Designing a minibinder for an OmpR/PhoB-type domain

The surface this binder covers is mostly helical, with loops at its edges, and it mixes aromatic, aliphatic and charged side chains. It belongs to an OmpR/PhoB-type domain-containing protein from Chloroflexota, and the sequence shown may be just one domain of that protein. All structures here are computed, and the effect of each swap is inferred from the modelled interface rather than measured.

Target: MMNEKIAKSPLSLRRSKVFTTSDGEVVIDLKRYRVTVRGEIVRLTPMEFRLLSALVRRAGQVVPHKTLLTEVWGPEYVDKTHYLKLYIRYLRRKIEKDPSKPRYILTKWGVGYYFKP

Starting binder, 72 residues: MTEQEVKTELYENAREGDAGRSKAMIEELGYSEDSDNPEHAFLAMLGLSIHPLLSRGEFPEEPLEYLESLVA

The predicted pose of the binder on its target:
């Protein structure tokens, strides 16, 4: 279940959207919490989806480790980088064709992660 | 079982390649990957999803190294 404590801004409430990667292979439905990869539905847990959503809403921008930790898990988890690293690896397993050579969920070493549209 | 004991057992099961034991333990404890408790969700992820993959050689060893750091 999605964490209902995430505050909504008035501007963010006016849009629920399906995001499709430029190659057409990954479709992310933020309203229905659903991801389709190469034509197949991929089930994500609420925490996995929260992490993916945080990256997708900022597609093309590097999101720092601490920003992701705070947004996805909360401010008390800002030092739990192992949560972030393992969830990123697991997301790649579900979304990337080859998780060792990611095309969508990318690392900026020493800074954070980003989603390539 | 304490959370530290859970972490220790997950580590030992992963070293021995016994993903079924990890799965059974997580299910008996009632932990869920969908939990609102981040620690329970994380431990469930390790026991239900990552350990079976490690047992089949399908995941890098970093999760095992991480588990080792938890039991140190």
């Amino acid at each position: 279940m999605m964490n209902e404590k995430i505050a909504k801004s008035p501007l963010s409430l006016r849009r629920s959207k399906v995001f499709t990667t430029s190659d057409g292979e990954v479709v992310i439905d933020l309203k229905r919490y659903r991801v389709t990869v190469r034509g197949e539905i991929v089930r994500l847990t609420p925490m996995e989806f929260r992490l993916l959503s945080a990256l997708v809403r900022r597609a093309g921008q590097v999101v720092p480790h601490k920003t992701l930790l705070t947004e996805v898990w909360g401010p008390e988890y800002v030092d739990k980088t192992h949560y972030l690293k393992l969830y990123i690896r697991y997301l790649r397993r579900k979304i990337e064709k080859d998780p060792s050579k990611p095309r969508y969920i990318l690392t900026k070493w020493g800074v954070g992660y980003y989603f390539k549209p | 079982m304490t959370e530290q004991e859970v972490k220790t057992e997950l580590y030992e099961n992963a070293r021995e390649g016994d993903a079924g034991r990890s799965k059974a333990m997580i299910e008996e404890l009632g932990y869920s990957e969908d939990s609102d408790n981040p620690e329970h969700a994380f431990l469930a992820m390790l026991g239900l999803s990552i350990h079976p993959l490690l047992s089949r050689g399908e995941f890098p060893e970093e999760p095992l190294e991480y588990l080792e750091s938890l039991v140190a």

Every swap is in the binder. Each mutant is built on and compared with the baseline, the best design so far.

What happens when tyrosine 66 goes to phenylalanine? In binder helix 4, Tyr66 rests against target Leu86.

Prediction: The mutant is a poorer predicted binder, with no reliable placement on the target, and is set aside. Only a hydroxyl is removed, and the contacts do not explain why that matters.

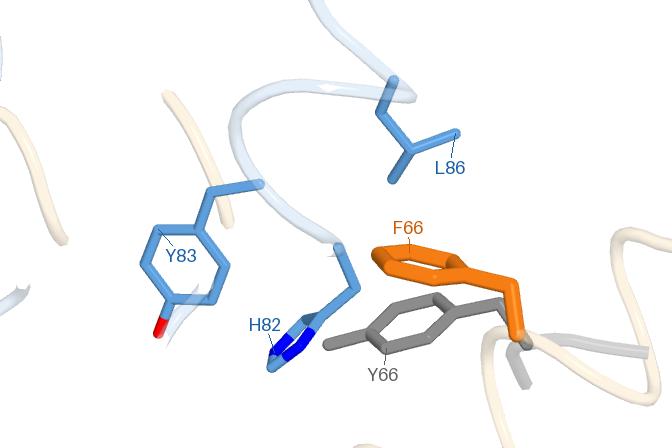
Tyrosine 66 to phenylalanine near target His82, Tyr83 and Leu86, with the old side chain gray, the new one orange and target residues blue. The close-ups each come from a single predicted structure, whose polar contacts are dashed; the text counts only contacts that most of the models share.

What if tyrosine 66 to phenylalanine comes with methionine 45 to lysine and proline 63 to glutamate? Met45, in helix 3, lies against target Leu86 and Tyr87, while Pro63, in helix 4, has no lasting contact.

Prediction: This trio is predicted to boost binding and becomes the baseline. The binder shifts. Lys45 keeps the old packing and forms a salt bridge with target Glu48, despite nearing the like-charged Lys94. Glu63 pairs with target Arg89, Phe66 meets Lys85, Leu86 and Arg89, and binder Glu3 reaches Lys80, His82 and Tyr83. Complementary charges probably help, though no single swap can be credited.

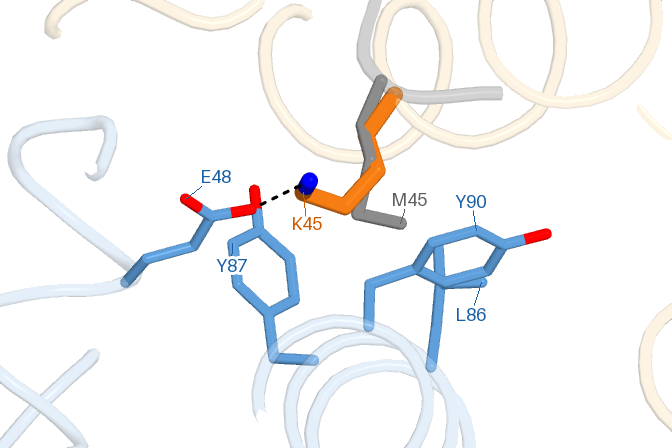
Methionine 45 to lysine, with target Glu48, Leu86, Tyr87 and Tyr90.

How do serine 49 to glutamate, histidine 51 to glycine and proline 52 to phenylalanine fare? All are in helix 3. Ser49 packs and hydrogen bonds with target Tyr90; the others make no consistent contact.

Prediction: The mutant is a much better predicted binder, and all three swaps are kept. Glu49 still holds target Tyr90, adds packing on Leu86 and forms salt bridges with Arg89 and Arg93. Phe52 lies against Arg93, while Gly51 stays out of contact. An acid and a ring plausibly suit these arginines, which offer both positive charge and flat faces.

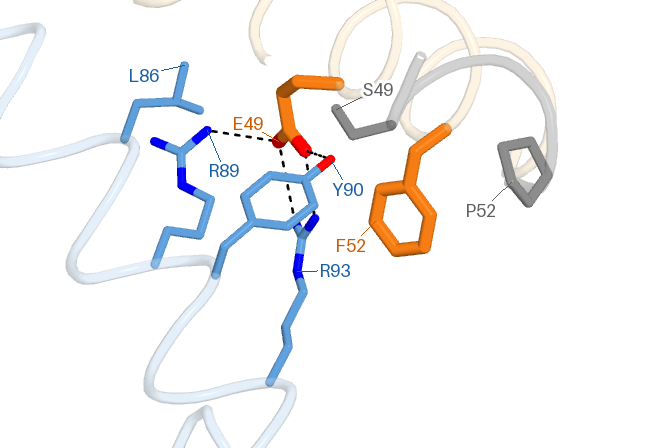
Serine 49 to glutamate and proline 52 to phenylalanine, with target Leu86, Arg89, Tyr90 and Arg93.

What about proline 38 to valine, alanine 41 to glutamate and glutamate 49 to isoleucine? Along helix 3, Pro38 rests on target Tyr77, Ala41 grazes Tyr87, and Glu49 engages Leu86, Arg89, Tyr90 and Arg93.

Prediction: These swaps are predicted to diminish binding sharply and are dropped. No convincing complex emerges. Isoleucine cannot pair with the arginines, but either other swap could also be responsible.

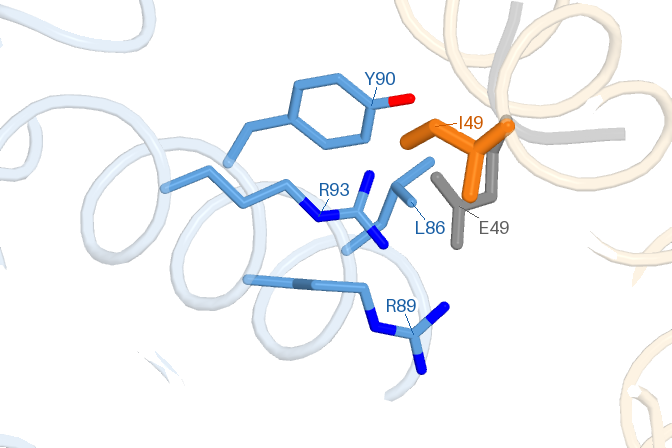
Glutamate 49 to isoleucine, overlaid on the baseline pose, with target Leu86, Arg89, Tyr90 and Arg93.

What follows from phenylalanine 42 to tyrosine, lysine 45 to proline and leucine 48 to tyrosine? In helix 3, Phe42 sits on target Tyr83 and Leu86. Lys45 spans target Glu48, Leu86, Tyr87 and Tyr90, and binder Leu48 just brushes Tyr90.

Prediction: The result is a far poorer predicted binder, so the baseline stands. The binder docks differently, with Tyr42 on target Arg43, Leu44 and Thr45, and neither Pro45 nor Tyr48 in regular contact. Proline removes a salt bridge and may distort the helix, although its effect is not isolated.

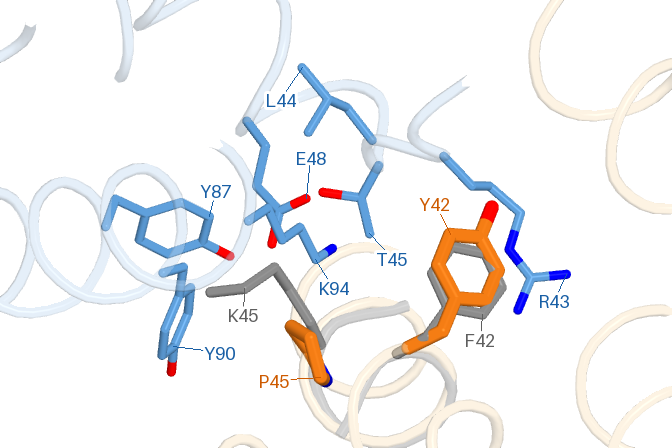
Phenylalanine 42 to tyrosine and lysine 45 to proline, with the old binder overlaid on the new pose, near target Arg43, Leu44, Thr45, Glu48 and Tyr87.

What does alanine 41 to methionine do alone? Ala41 only skims target Tyr87.

Prediction: It is predicted to diminish binding greatly and is rejected. The binder finds no dependable position, suggesting little room here for a longer side chain.

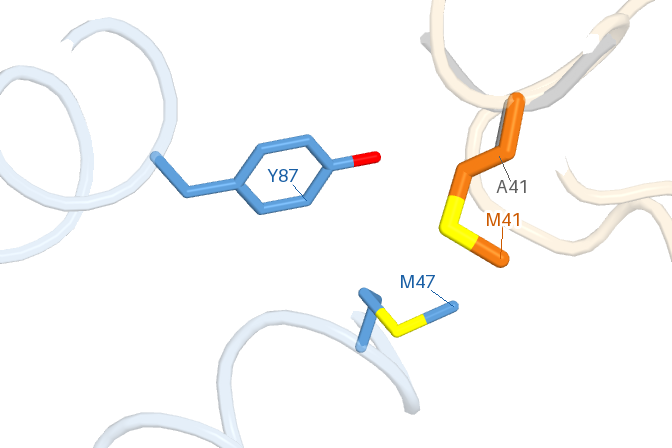
Alanine 41 to methionine, overlaid on the baseline pose, with target Met47 and Tyr87.

How about glutamate 39 to aspartate, leucine 46 to isoleucine and phenylalanine 52 to methionine, all in helix 3? Glu39 packs and hydrogen bonds with target Tyr77 and Tyr83, Leu46 touches Leu86, and Phe52 covers Arg93.

Prediction: This much poorer predicted binder is discarded. Asp39 keeps the hydrogen bonds but stops packing on target Tyr83. Ile46 still meets Leu86, Met52 lets go of Arg93, and binder Glu49 loses part of its hold. Several small losses of fit may add up.

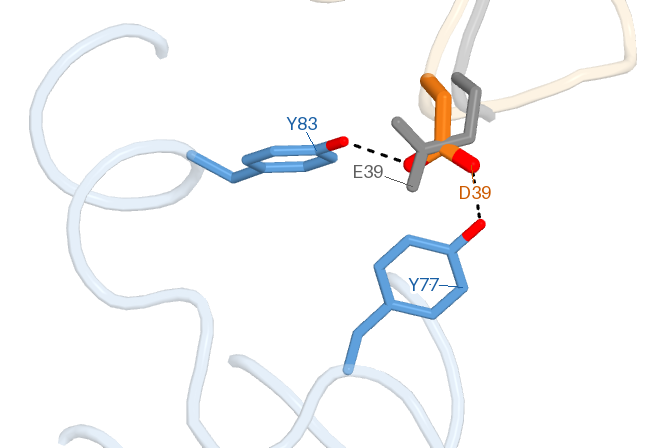
Glutamate 39 to aspartate, with target Tyr77 and Tyr83.

What if phenylalanine 66 goes to tyrosine, its starting identity? In this baseline's model, Phe66 lies against target His82.

Prediction: The reversal is predicted to diminish binding strongly, so Phe66 stays. Tyr66 meets target Leu86 instead, and binder Glu39 loses its hydrogen bond to Tyr77. Since tyrosine did better in the starting design, the preference seems to depend on the surrounding residues and pose.

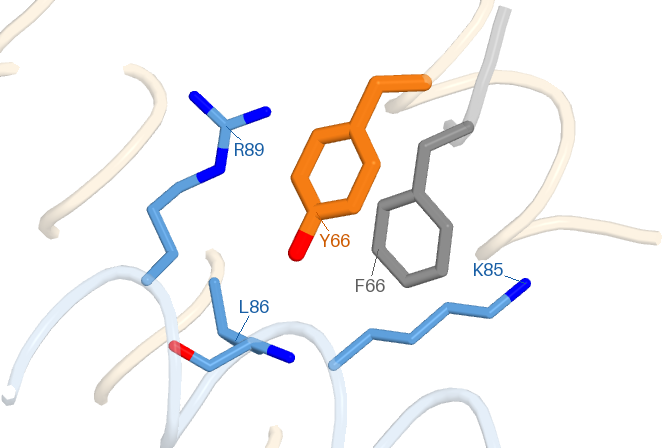
Phenylalanine 66 to tyrosine, with the old binder overlaid on the new pose, near target Lys85, Leu86 and Arg89.

What comes of phenylalanine 42 to histidine? Phe42 nestles against target Tyr83 and Leu86.

Prediction: The mutant is a far poorer predicted binder, lacks a credible docking and is dropped. A smaller, more polar ring probably suits this hydrophobic patch less well.

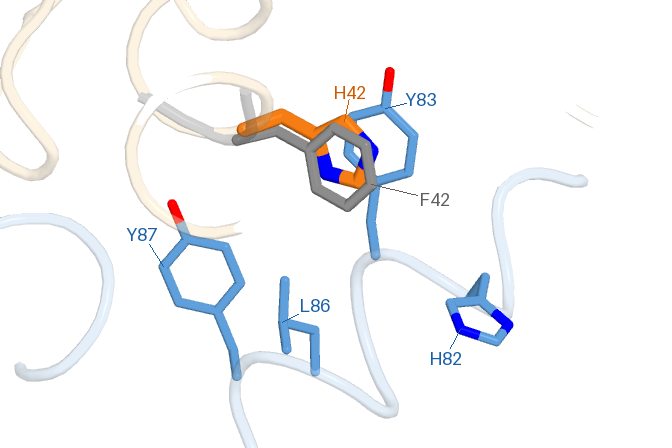
Phenylalanine 42 to histidine, overlaid on the baseline pose, with target His82, Tyr83, Leu86 and Tyr87.

Does glycine 47 to alanine matter? Gly47 lies in helix 3 and has no regular contact with the target.

Prediction: The swap is predicted to boost binding and joins the baseline. Ala47 makes no regular contact either, though binder Lys7 gains a hydrogen bond to target His82. Alanine favors helices more than glycine does, so it may steady the helix carrying much of the interface.

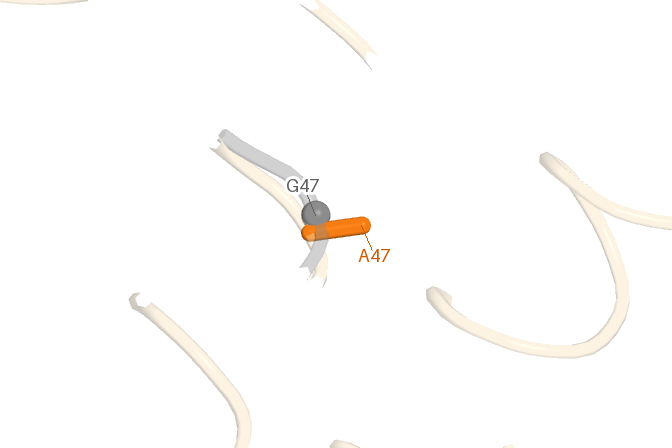
Glycine 47 to alanine, with no target residue near enough to be drawn.

What about glutamate 33 to methionine, leucine 48 to alanine and leucine 53 to phenylalanine? Glu33, in a loop, touches target Thr45 near the like-charged Glu48. In helix 3, binder Leu48 grazes target Tyr90 and Leu53 grazes Arg89.

Prediction: Together they make a poorer predicted binder and are not kept. The new side chains only skim the target. Contacts elsewhere are reshuffled, with binder Asp34 leaving target Pro46 and Lys7 leaving His82. Any relief of charge repulsion apparently fails to offset the other changes.

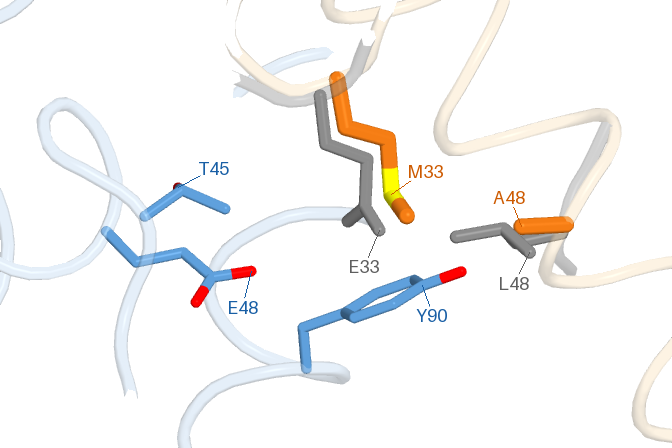
Glutamate 33 to methionine and leucine 48 to alanine, with target Thr45, Glu48 and Tyr90.

How does lysine 45 to tryptophan fare? Lys45 runs along target Leu86, Tyr87 and Tyr90 and pairs with Glu48.

Prediction: Tryptophan is predicted to diminish binding severely, so Lys45 remains. No trustworthy complex forms. The ring gives up the salt bridge and is probably too wide for a site that accepts slender lysine or methionine.

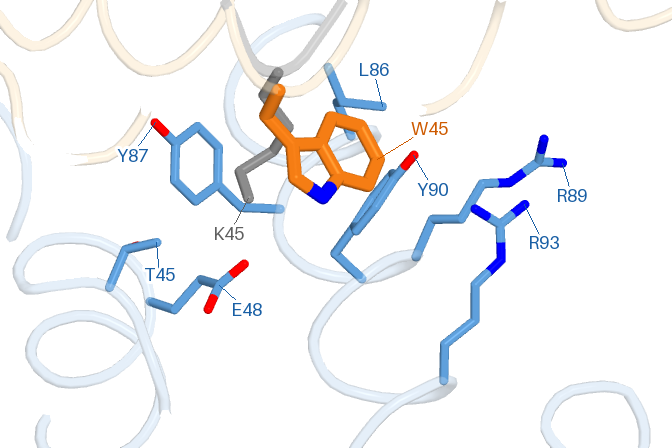
Lysine 45 to tryptophan, overlaid on the baseline pose, with target Glu48, Leu86, Tyr87 and Tyr90.

What happens with phenylalanine 42 to valine? Phe42 now touches target His82, Tyr83 and Leu86.

Prediction: This is a much poorer predicted binder, and the baseline holds. Val42 reaches only target Tyr83, and binder Glu3 loses its grip on Lys80 and Tyr83. Hydrophobic character alone seems insufficient without the ring's size and shape.

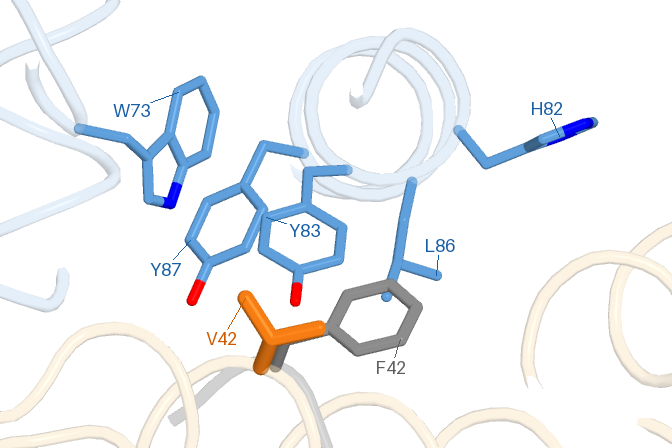
Phenylalanine 42 to valine, with target Trp73, His82, Tyr83, Leu86 and Tyr87.

What if lysine 7 goes to glutamate, glutamate 39 to leucine and leucine 70 to tryptophan? Lys7, in helix 1, hydrogen bonds to target His82, and Glu39 to Tyr77. Leu70, in helix 4, lies against His82 and Leu86.

Prediction: The set is predicted to diminish binding steeply and is dropped, with no reliable placement. Lost hydrogen bonds or crowding by tryptophan could each contribute.

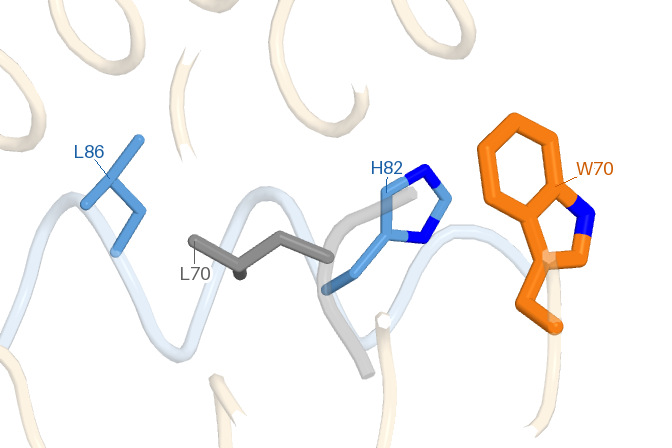
Leucine 70 to tryptophan, overlaid on the baseline pose, with target His82 and Leu86.

How do phenylalanine 52 to tryptophan, phenylalanine 66 to tryptophan and leucine 70 to valine fare? Phe52 covers target Arg93, Phe66 touches Lys85, Leu86 and Arg89, and Leu70 meets His82 and Leu86.

Prediction: The mutant is a poorer predicted binder and is set aside. Trp52 stays on target Arg93, but Trp66 keeps only Leu86 and Val70 only His82. Binder Glu3 and Lys7 also lose contacts, suggesting that the resized side chains unsettle the wider fit.

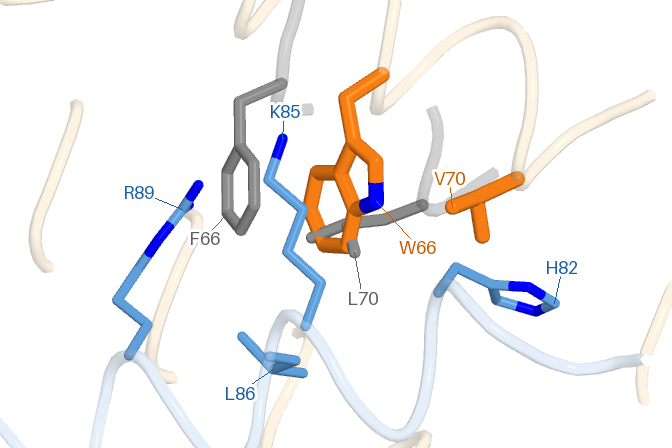
Phenylalanine 66 to tryptophan and leucine 70 to valine, with target His82, Lys85, Leu86 and Arg89.

What about glutamate 3 to aspartate, glutamate 39 to glutamine and alanine 41 to histidine? Glu3, in helix 1, pairs with target Lys80 and hydrogen bonds to Tyr83. Glu39 holds Tyr77, and Ala41 brushes Tyr87.

Prediction: This far poorer predicted binder finds no convincing pose and is rejected. Bulk at position 41 is a plausible cause, given the methionine result, though shortening Glu3 or neutralizing Glu39 may also matter.

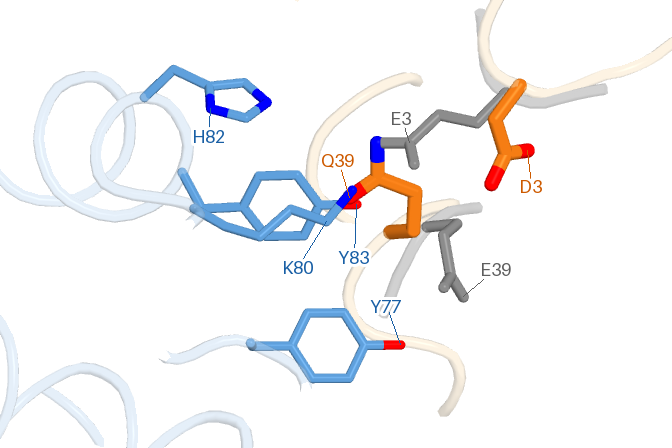
Glutamate 3 to aspartate and glutamate 39 to glutamine, overlaid on the baseline pose, with target Tyr77, Lys80, His82 and Tyr83.

What does serine 69 to glutamate do? In helix 4, Ser69 makes only glancing contact with target His82 and Lys85.

Prediction: The swap is predicted to boost binding and is kept. Glu69 packs along target Lys85 and forms a salt bridge with it, likely because it supplies both reach and opposite charge.

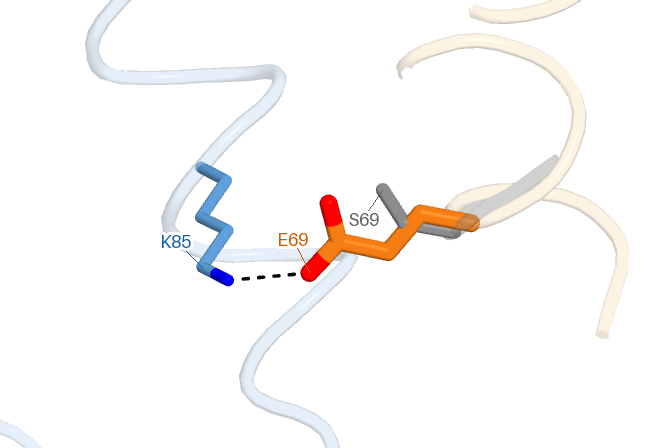
Serine 69 to glutamate, with target Lys85.

That mutant is the best overall, a far better predicted binder than the start, with a confidently modelled interface. It carries Lys45, Ala47, Glu49, Gly51, Phe52, Glu63, Phe66 and Glu69.

Final binder: MTEQEVKTELYENAREGDAGRSKAMIEELGYSEDSDNPEHAFLAKLALEIGFLLSRGEFPEEELEFLEELVA

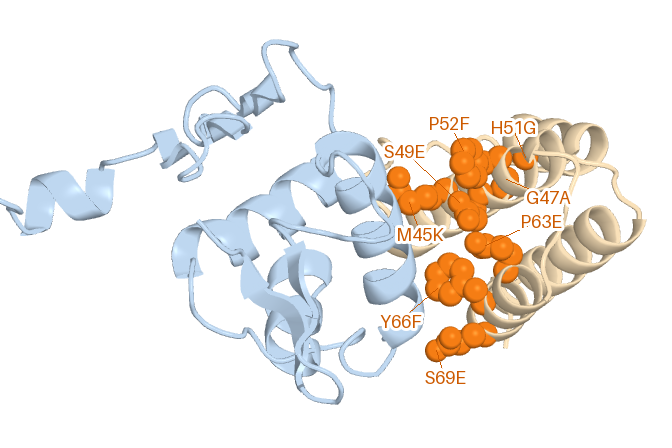
The final complex, with the target pale blue, the binder pale orange and side chains that differ from the start shown as orange spheres.

The predictions favor a hydrophobic center around target Leu86, covered by binder Phe42, Phe66 and Leu70, with the slender Lys45 reaching across to target Glu48. Around it they favor acids facing the target's positive charges: Glu49 at Arg89 and Arg93, Glu63 at Arg89, Glu69 at Lys85 and Glu3 at Lys80. Binder Phe52 adds a ring against target Arg93, and alanine is preferred to glycine at binder position 47. The support is most direct for Ala41, Phe42, Lys45, Ala47, Phe66 and Glu69, each tested by a single swap, although the preference for Phe66 depends on its setting. The predictions argue against enlarging position 41, putting a smaller or more polar residue at 42, or placing tryptophan at 45. Less certainly, they also disfavor proline at 45 and removing the acid at 49.